The target was a helix-turn-helix protein from Sphingobacteriaceae.

Target sequence: MEDLLNVKTKNVAGNIRKIREYRDYTQDYLAAKLKISQNAYSKIELGYSKLTVDRLFQIAAILEVQVTHFLTMNHNDLIKIIAEDENRQAKAV

Starting nanobody (both chains are numbered sequentially): QVQLVETGGGLVQPGGSLKLSCAASGSIYIPNLMGWYRQAPGKQRELVATMNSYGMYISEDSVKGRFTISRDNAKNTVYLQMNSLKPEDTAVYYCNAVNSRGGMREYWGQGTQVTVSS

Folding the sequences together gives this model.
Amino acid sequence: MEDLLNVKTKNVAGNIRKIREYRDYTQDYLAAKLKISQNAYSKIELGYSKLTVDRLFQIAAILEVQVTHFLTMNHNDLIKIIAEDENRQAKAV
Amino acid sequence: QVQLVETGGGLVQPGGSLKLSCAASGSIYIPNLMGWYRQAPGKQRELVATMNSYGMYISEDSVKGRFTISRDNAKNTVYLQMNSLKPEDTAVYYCNAVNSRGGMREYWGQGTQVTVSS
């Protein structure tokens, strides 16, 4: 029986994976930025390893997602917010 | 088509400071990430710091407290304020920018030499 904390941890891991895929970043690219192996990074996305707060902020920086959104939103809504923000940025320079 | 133009490198004494600057031109999007890598002779290129368009950043442990990354999105420019420089900071510093809209694209500057020596 999983507790509520384990369910939320797996949801965050799934959000990380979906947003990485949305941005077309490879797992190896994320792993290199975090200075960990690709295998270690893959376990983060599968929910198999504990995710420290520091690590979550680092991933959020790379993926350009607020940590609060990773914790509270499903990936479809999160992708909508990201897509809206990218449309605003498309009017820049 | 994107061009990264770096300035601010040079020779400085230990304990000194330099500010690197890099402007991205030709981009129609604000880069998702802008930052700095460095490569010392005989070593692999390593991340120094990178900042997303919201101002969140990652920096290498060895430079924390000494180097400060910042960005001006209106100018598509990233900066690296380097304080308390040490001989081991000697390297070619490369500007890096990443756009992920419509597929990941990564861009590199030509590099600027930073030399910390007496």

Nothing was measured at the bench; all structures and binding effects are model predictions.

## Mutant 1: S100R/R101T

S100R/R101T, in CDR3, lowered predicted affinity relative to the starting design, the initial incumbent. Binder Ser100 had hydrogen-bonded to target Arg23 and lain against Tyr25, while binder Arg101 had bonded to the backbone of target Glu86. The mutant could not be placed reliably, but moving the positive charge toward Arg23 may have been unfavorable.

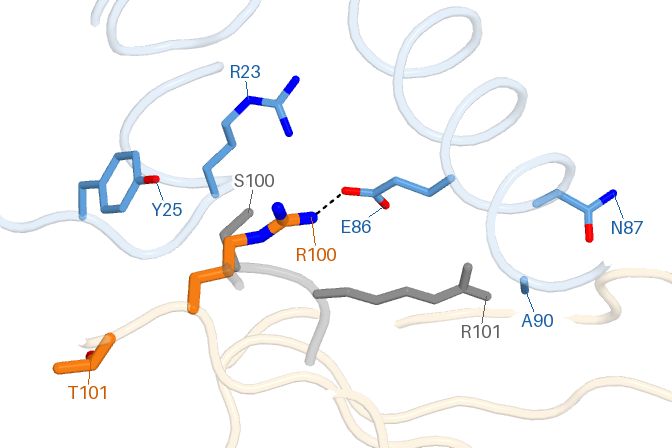
S100R/R101T near target Arg23, Tyr25 and Glu86, with old side chains gray, new ones orange and target residues blue. The close-ups each come from a single predicted structure, whose polar contacts are dashed; the text follows the consensus of the predictions, so the two can differ.

## Mutant 2: Y54F/R101G

With Y54F/R101G, predicted binding was weaker. In CDR2, Tyr54 had rested on target Glu64 and Asp85 and hydrogen-bonded to the latter. Phenylalanine lacks the hydroxyl for that bond, and glycine lacks the side chain that had reached target Glu86. Either loss could have mattered, although the mutant's pose was uncertain.

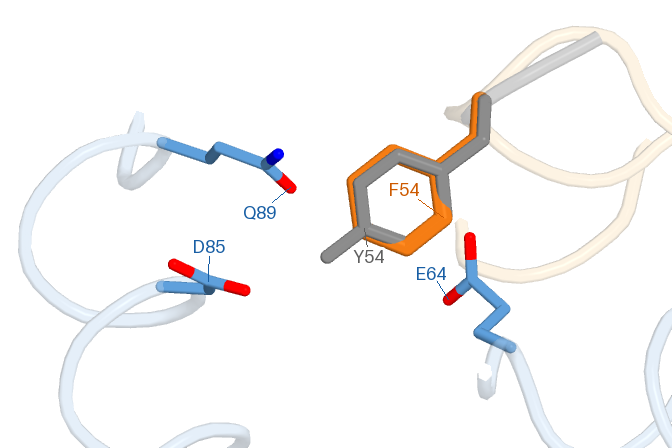
Y54F beside target Glu64, Asp85 and Gln89.

## Mutant 3: I28K/S53R

I28K/S53R raised predicted affinity greatly and became the incumbent. In CDR2, Ser53 had hydrogen-bonded to target Glu64 and Gln89. Arg53 kept the backbone bond to Glu64 and formed salt bridges with Glu64 and Glu86, which plausibly outweighed its proximity to the positive target Arg23. In CDR1, Ile28 had only grazed the target and Lys28 made no lasting contact, so arginine was the likelier contributor, though it was not tested alone. Elsewhere, binder Asn96 gained a hydrogen bond to target Lys33, and binder Ser100 lost its bond to Arg23.

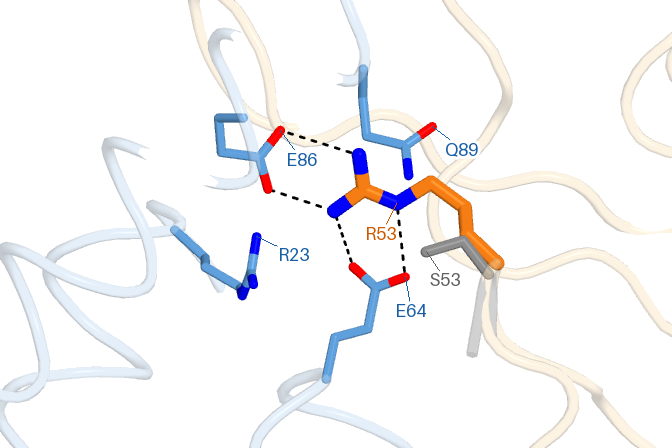
S53R among target Arg23, Glu64, Glu86 and Gln89.

## Mutant 4: Y57I/V98A

Predicted binding was much weaker for Y57I/V98A. Tyr57 in CDR2 had merely brushed target Ala61, whereas Val98 in CDR3 had packed against target Tyr25 and Tyr29. Both side chains became smaller, but no dependable complex emerged to show which change mattered.

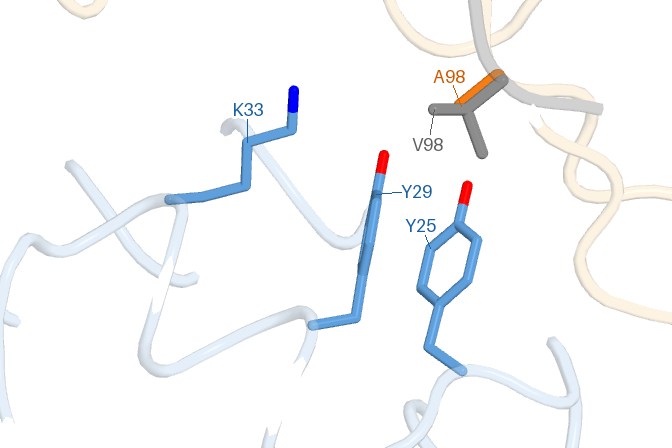
V98A near target Tyr25, Tyr29 and Lys33.

## Mutant 5: Y29S/R53M

Y29S/R53M gave a much lower predicted affinity. Binder Tyr29, in CDR1, had made only marginal contact with target Ala90. Methionine is long but uncharged and cannot reproduce the salt bridges of Arg53 to target Glu64 and Glu86. This offered a likely explanation, although the binding geometry was unresolved.

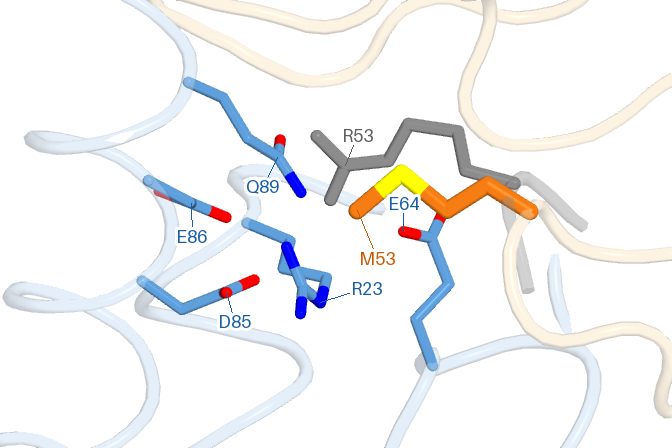
R53M near target Arg23, Glu64 and Glu86.

## Mutant 6: Y29I/L33W

The CDR1 pair Y29I/L33W also weakened predicted binding sharply. Binder Leu33 had packed against target Ile62, and tryptophan may have been too bulky for that space. No reliable pose supported this reading, and the loss of the binder's Tyr29 ring near target Ala90 could have contributed.

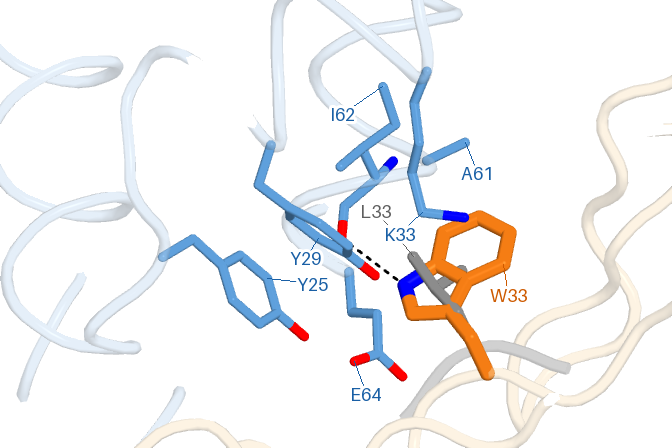
L33W near target Tyr29, Lys33 and Ile62.

## Mutant 7: P31F/M56Q

Predicted affinity was higher with P31F/M56Q, which replaced the incumbent. In CDR2, Met56 had lain against target Ala60 and Ala61. Gln56 retained the Ala61 contact and added a hydrogen bond to the backbone of target Val65, suggesting that a polar tip suited this helix end. Neither residue at CDR1 position 31 touched the target consistently, but an effect on loop shape could not be excluded. The backbone of binder Met104 lost a hydrogen bond to target Asp24.

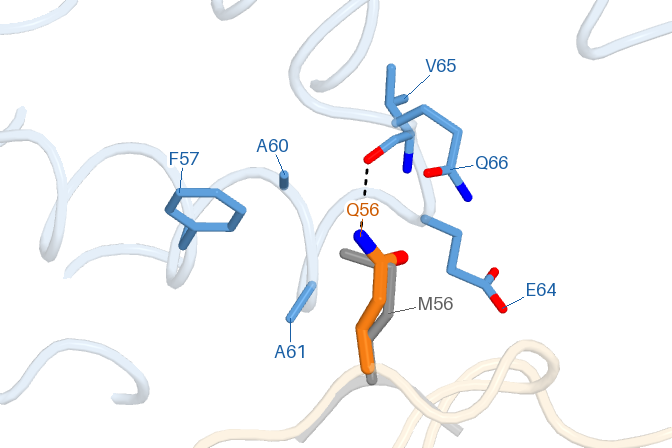
M56Q beside target Ala60, Ala61 and Val65.

## Mutant 8: N32Y/V98A

N32Y/V98A left predicted binding much weaker. In CDR1, Asn32 had packed against and hydrogen-bonded to target Glu64; the longer Tyr32 bonded to Glu86 instead. Binder Ala98 still touched target Tyr29 but no longer Tyr25. Binder Gln56 lost its bond to target Val65, while Met104 regained its bond to target Asp24. Giving up the close fit of asparagine against Glu64 may have been costly.

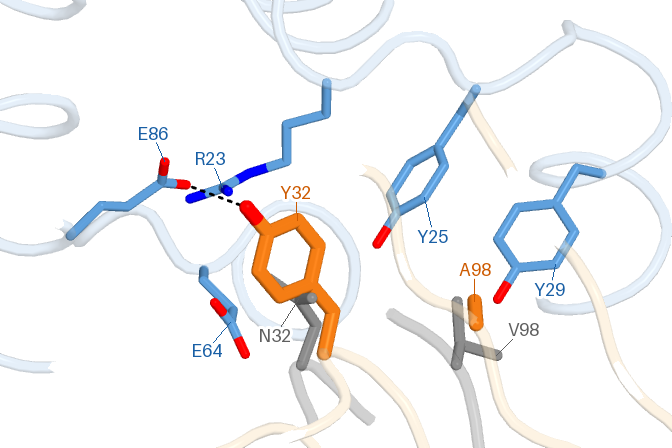
N32Y/V98A near target Tyr25, Tyr29, Glu64 and Glu86.

## Mutant 9: Y29W/N96S

Y29W/N96S left predicted affinity essentially unchanged, and the incumbent was retained. Binder Trp29 rested on target Ala90, as tyrosine had in the incumbent. In CDR3, the shorter Ser96 lost the hydrogen bond that asparagine had made to target Lys33. Either both changes were tolerated or their effects cancelled.

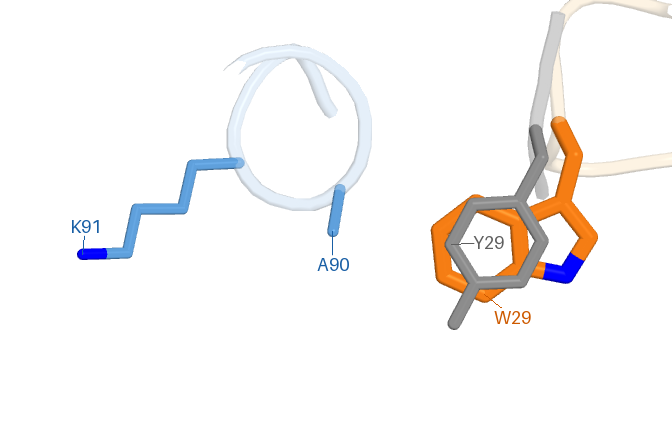
Y29W beside target Ala90 and Lys91.

## Mutant 10: L33V/Y57R

Predicted affinity fell with L33V/Y57R. Binder Leu33 had packed on target Ile62, whereas valine, one carbon shorter, only skimmed Ile62 and Tyr29. Binder Arg57 remained as peripheral to target Ala61 as tyrosine had been. Poorer hydrophobic filling at position 33 was a plausible cause, despite new packing between binder Ile58 and Ala61.

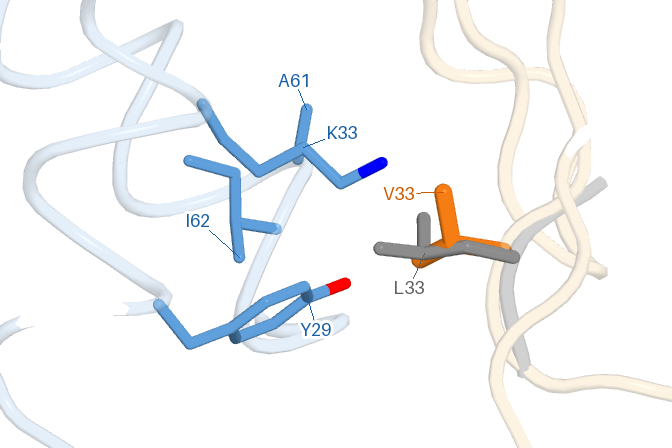
L33V near target Tyr29, Lys33 and Ile62.

## Mutant 11: I30D/Y54R

For I30D/Y54R, predicted binding was far weaker. Binder Arg54 formed a salt bridge with target Asp85 but lacked the tyrosine's packing on Glu64, and neighboring Arg53 lost its backbone bond to that glutamate. Asp30 in CDR1, like isoleucine, scarcely reached target Gln89 and Lys91. A complementary charge apparently did not replace the ring's fit, although the aspartate may have shared the cost.

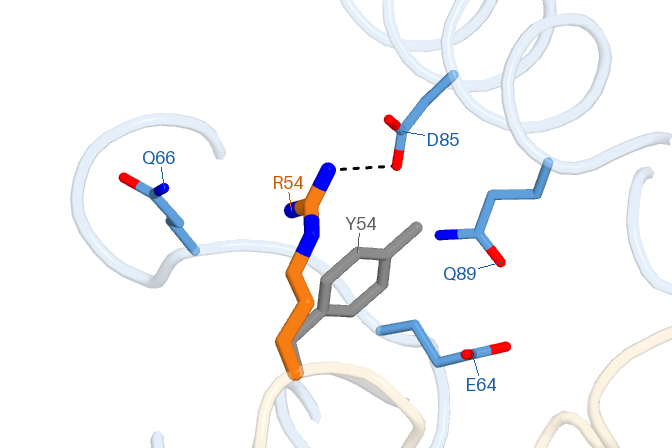
Y54R near target Glu64 and Asp85.

## Mutant 12: Y54K/Q56S

Y54K/Q56S, in CDR2, markedly lowered predicted affinity. Lysine removed the ring that had lain on target Glu64 and the hydroxyl bonded to Asp85. Serine was probably too short to match the reach of Gln56 to target Ala61 and Val65. The mutant had no trustworthy pose, so these explanations were tentative.

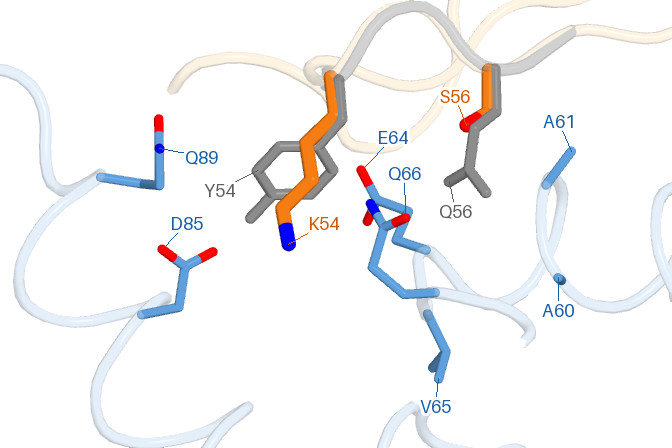
Y54K/Q56S laid onto the earlier design's pose, near target Ala61, Glu64, Val65 and Asp85.

## Mutant 13: Q56L/S100A

Predicted binding weakened greatly with Q56L/S100A. Binder Leu56 could not hydrogen-bond to the target's Val65 backbone and retained little contact with Ala61. Binder Ala100 packed on target Arg23 and Tyr25 as serine had. The visible loss therefore lay at position 56, where a branched, nonpolar side chain seemed a poor fit.

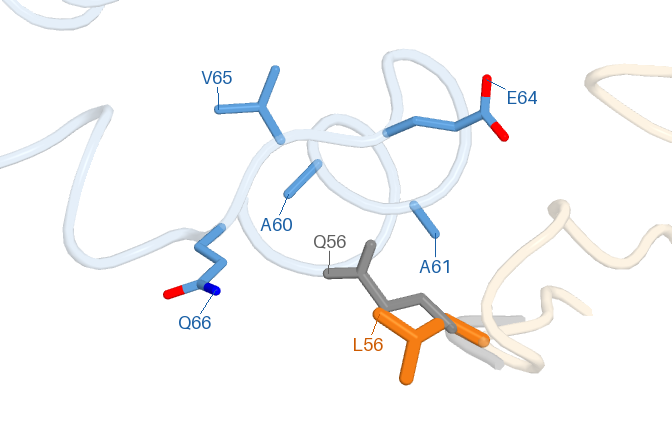
Q56L beside target Ala60, Ala61 and Val65.

## Mutant 14: T50S/V98A/N99L

T50S/V98A/N99L strengthened predicted binding and became the incumbent. Ser50 in CDR2, like threonine, only grazed target Lys33, and neither residue at CDR3 position 99 made steady contact. Binder Ala98 kept its packing on target Tyr29 but lost Tyr25. Nearby, binder Leu33 gained packing on target Tyr29 and Lys33, and framework Tyr37 exchanged its hydrogen bond to Lys33 for packing. Binder Gln56 lost its bond to target Val65.

The smaller side chains may have let the surfaces settle together, but no single substitution could be credited. V98A had also appeared in two mutants with much weaker predicted binding, so those outcomes probably depended on the accompanying substitutions.

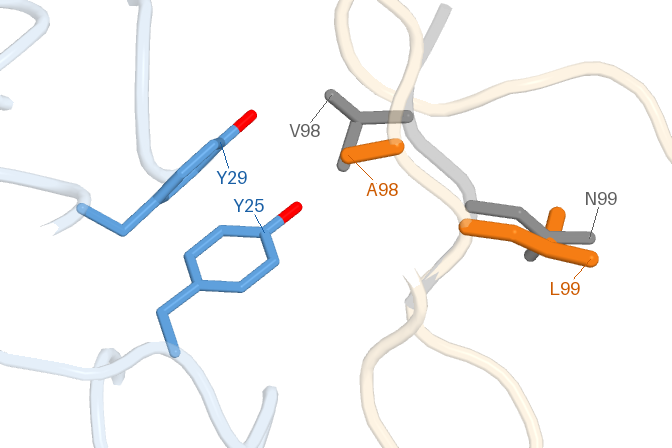
V98A/N99L near target Tyr25 and Tyr29.

## Mutant 15: Y29S/L33A/Y57R

Predicted affinity was far lower for Y29S/L33A/Y57R. Binder Ser29 lost contact with target Ala90, and Ala33 retained almost none of the leucine's packing on target Tyr29, Lys33 and Ile62. Binder Arg57 again stayed peripheral. Framework Tyr37 and Leu47 lost their packing on target Lys33 and Lys35, respectively, suggesting that trimming CDR1 had loosened the wider interface.

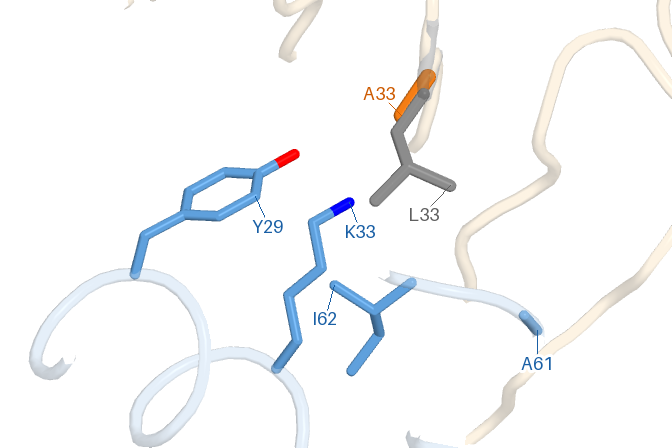
L33A near target Tyr29, Lys33 and Ile62.

## Mutant 16: L33Y/R53N/S100E

L33Y/R53N/S100E produced much weaker predicted binding. Tyrosine may have crowded the site of binder Leu33, and asparagine could not sustain the salt bridges of Arg53 to target Glu64 and Glu86. Binder Glu100 introduced a negative charge where serine had lain against target Arg23 and Tyr25, but without a credible pose its effect was unknown.

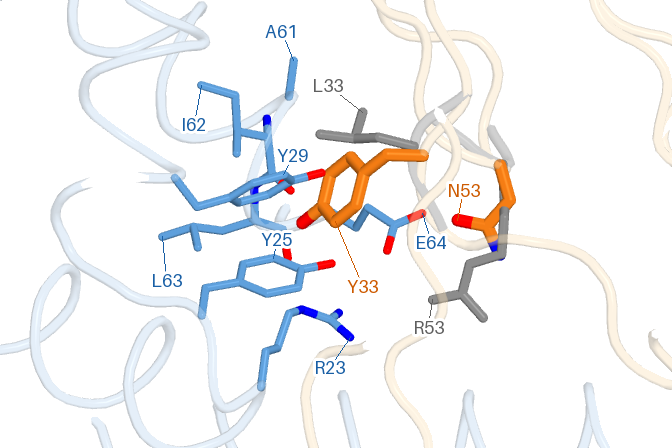
L33Y/R53N laid onto the earlier design's pose, near target Arg23, Tyr29, Ile62 and Glu64.

## The resulting design and the target's preferences

Mutant 14 was the best overall, with a confidently modelled interface and much higher predicted affinity than the start. It carried I28K/P31F/T50S/S53R/M56Q/V98A/N99L.

Final sequence: QVQLVETGGGLVQPGGSLKLSCAASGSKYIFNLMGWYRQAPGKQRELVASMNRYGQYISEDSVKGRFTISRDNAKNTVYLQMNSLKPEDTAVYYCNAALSRGGMREYWGQGTQVTVSS

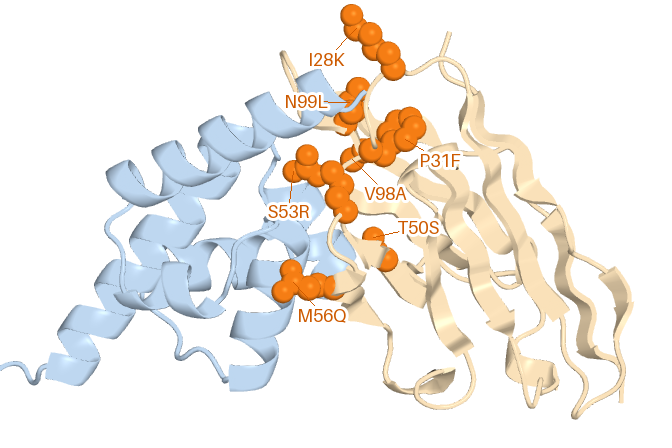
The final complex, with the target pale blue, the binder pale orange and side chains that differ from the start as orange spheres.

The predictions favored a binder that surrounded target Glu64 and the neighboring acids: Asn32 bonded to Glu64, Arg53 bridged Glu64 and Glu86, and Tyr54 lay on Glu64 while bonding to Asp85. They also favored a medium-sized aliphatic residue, leucine, at binder position 33 against target Tyr29, Lys33 and Ile62. Glutamine suited binder position 56 beside target Ala61, although its bond to Val65 did not persist, and an aromatic ring suited position 29 against target Ala90.

In CDR3, the favored design had small residues at 98 and 100 against the target's tyrosines and Arg101 at the target's Glu86 backbone. Framework Glu46 and Glu60 formed salt bridges with target Lys35 but were never varied.

The predictions argued against enlarging or shrinking binder Leu33, enlarging Asn32, removing the charge of Arg53, or replacing Tyr54, even with a basic residue complementary to target Asp85. Because every mutant combined substitutions, these preferences remained inferences.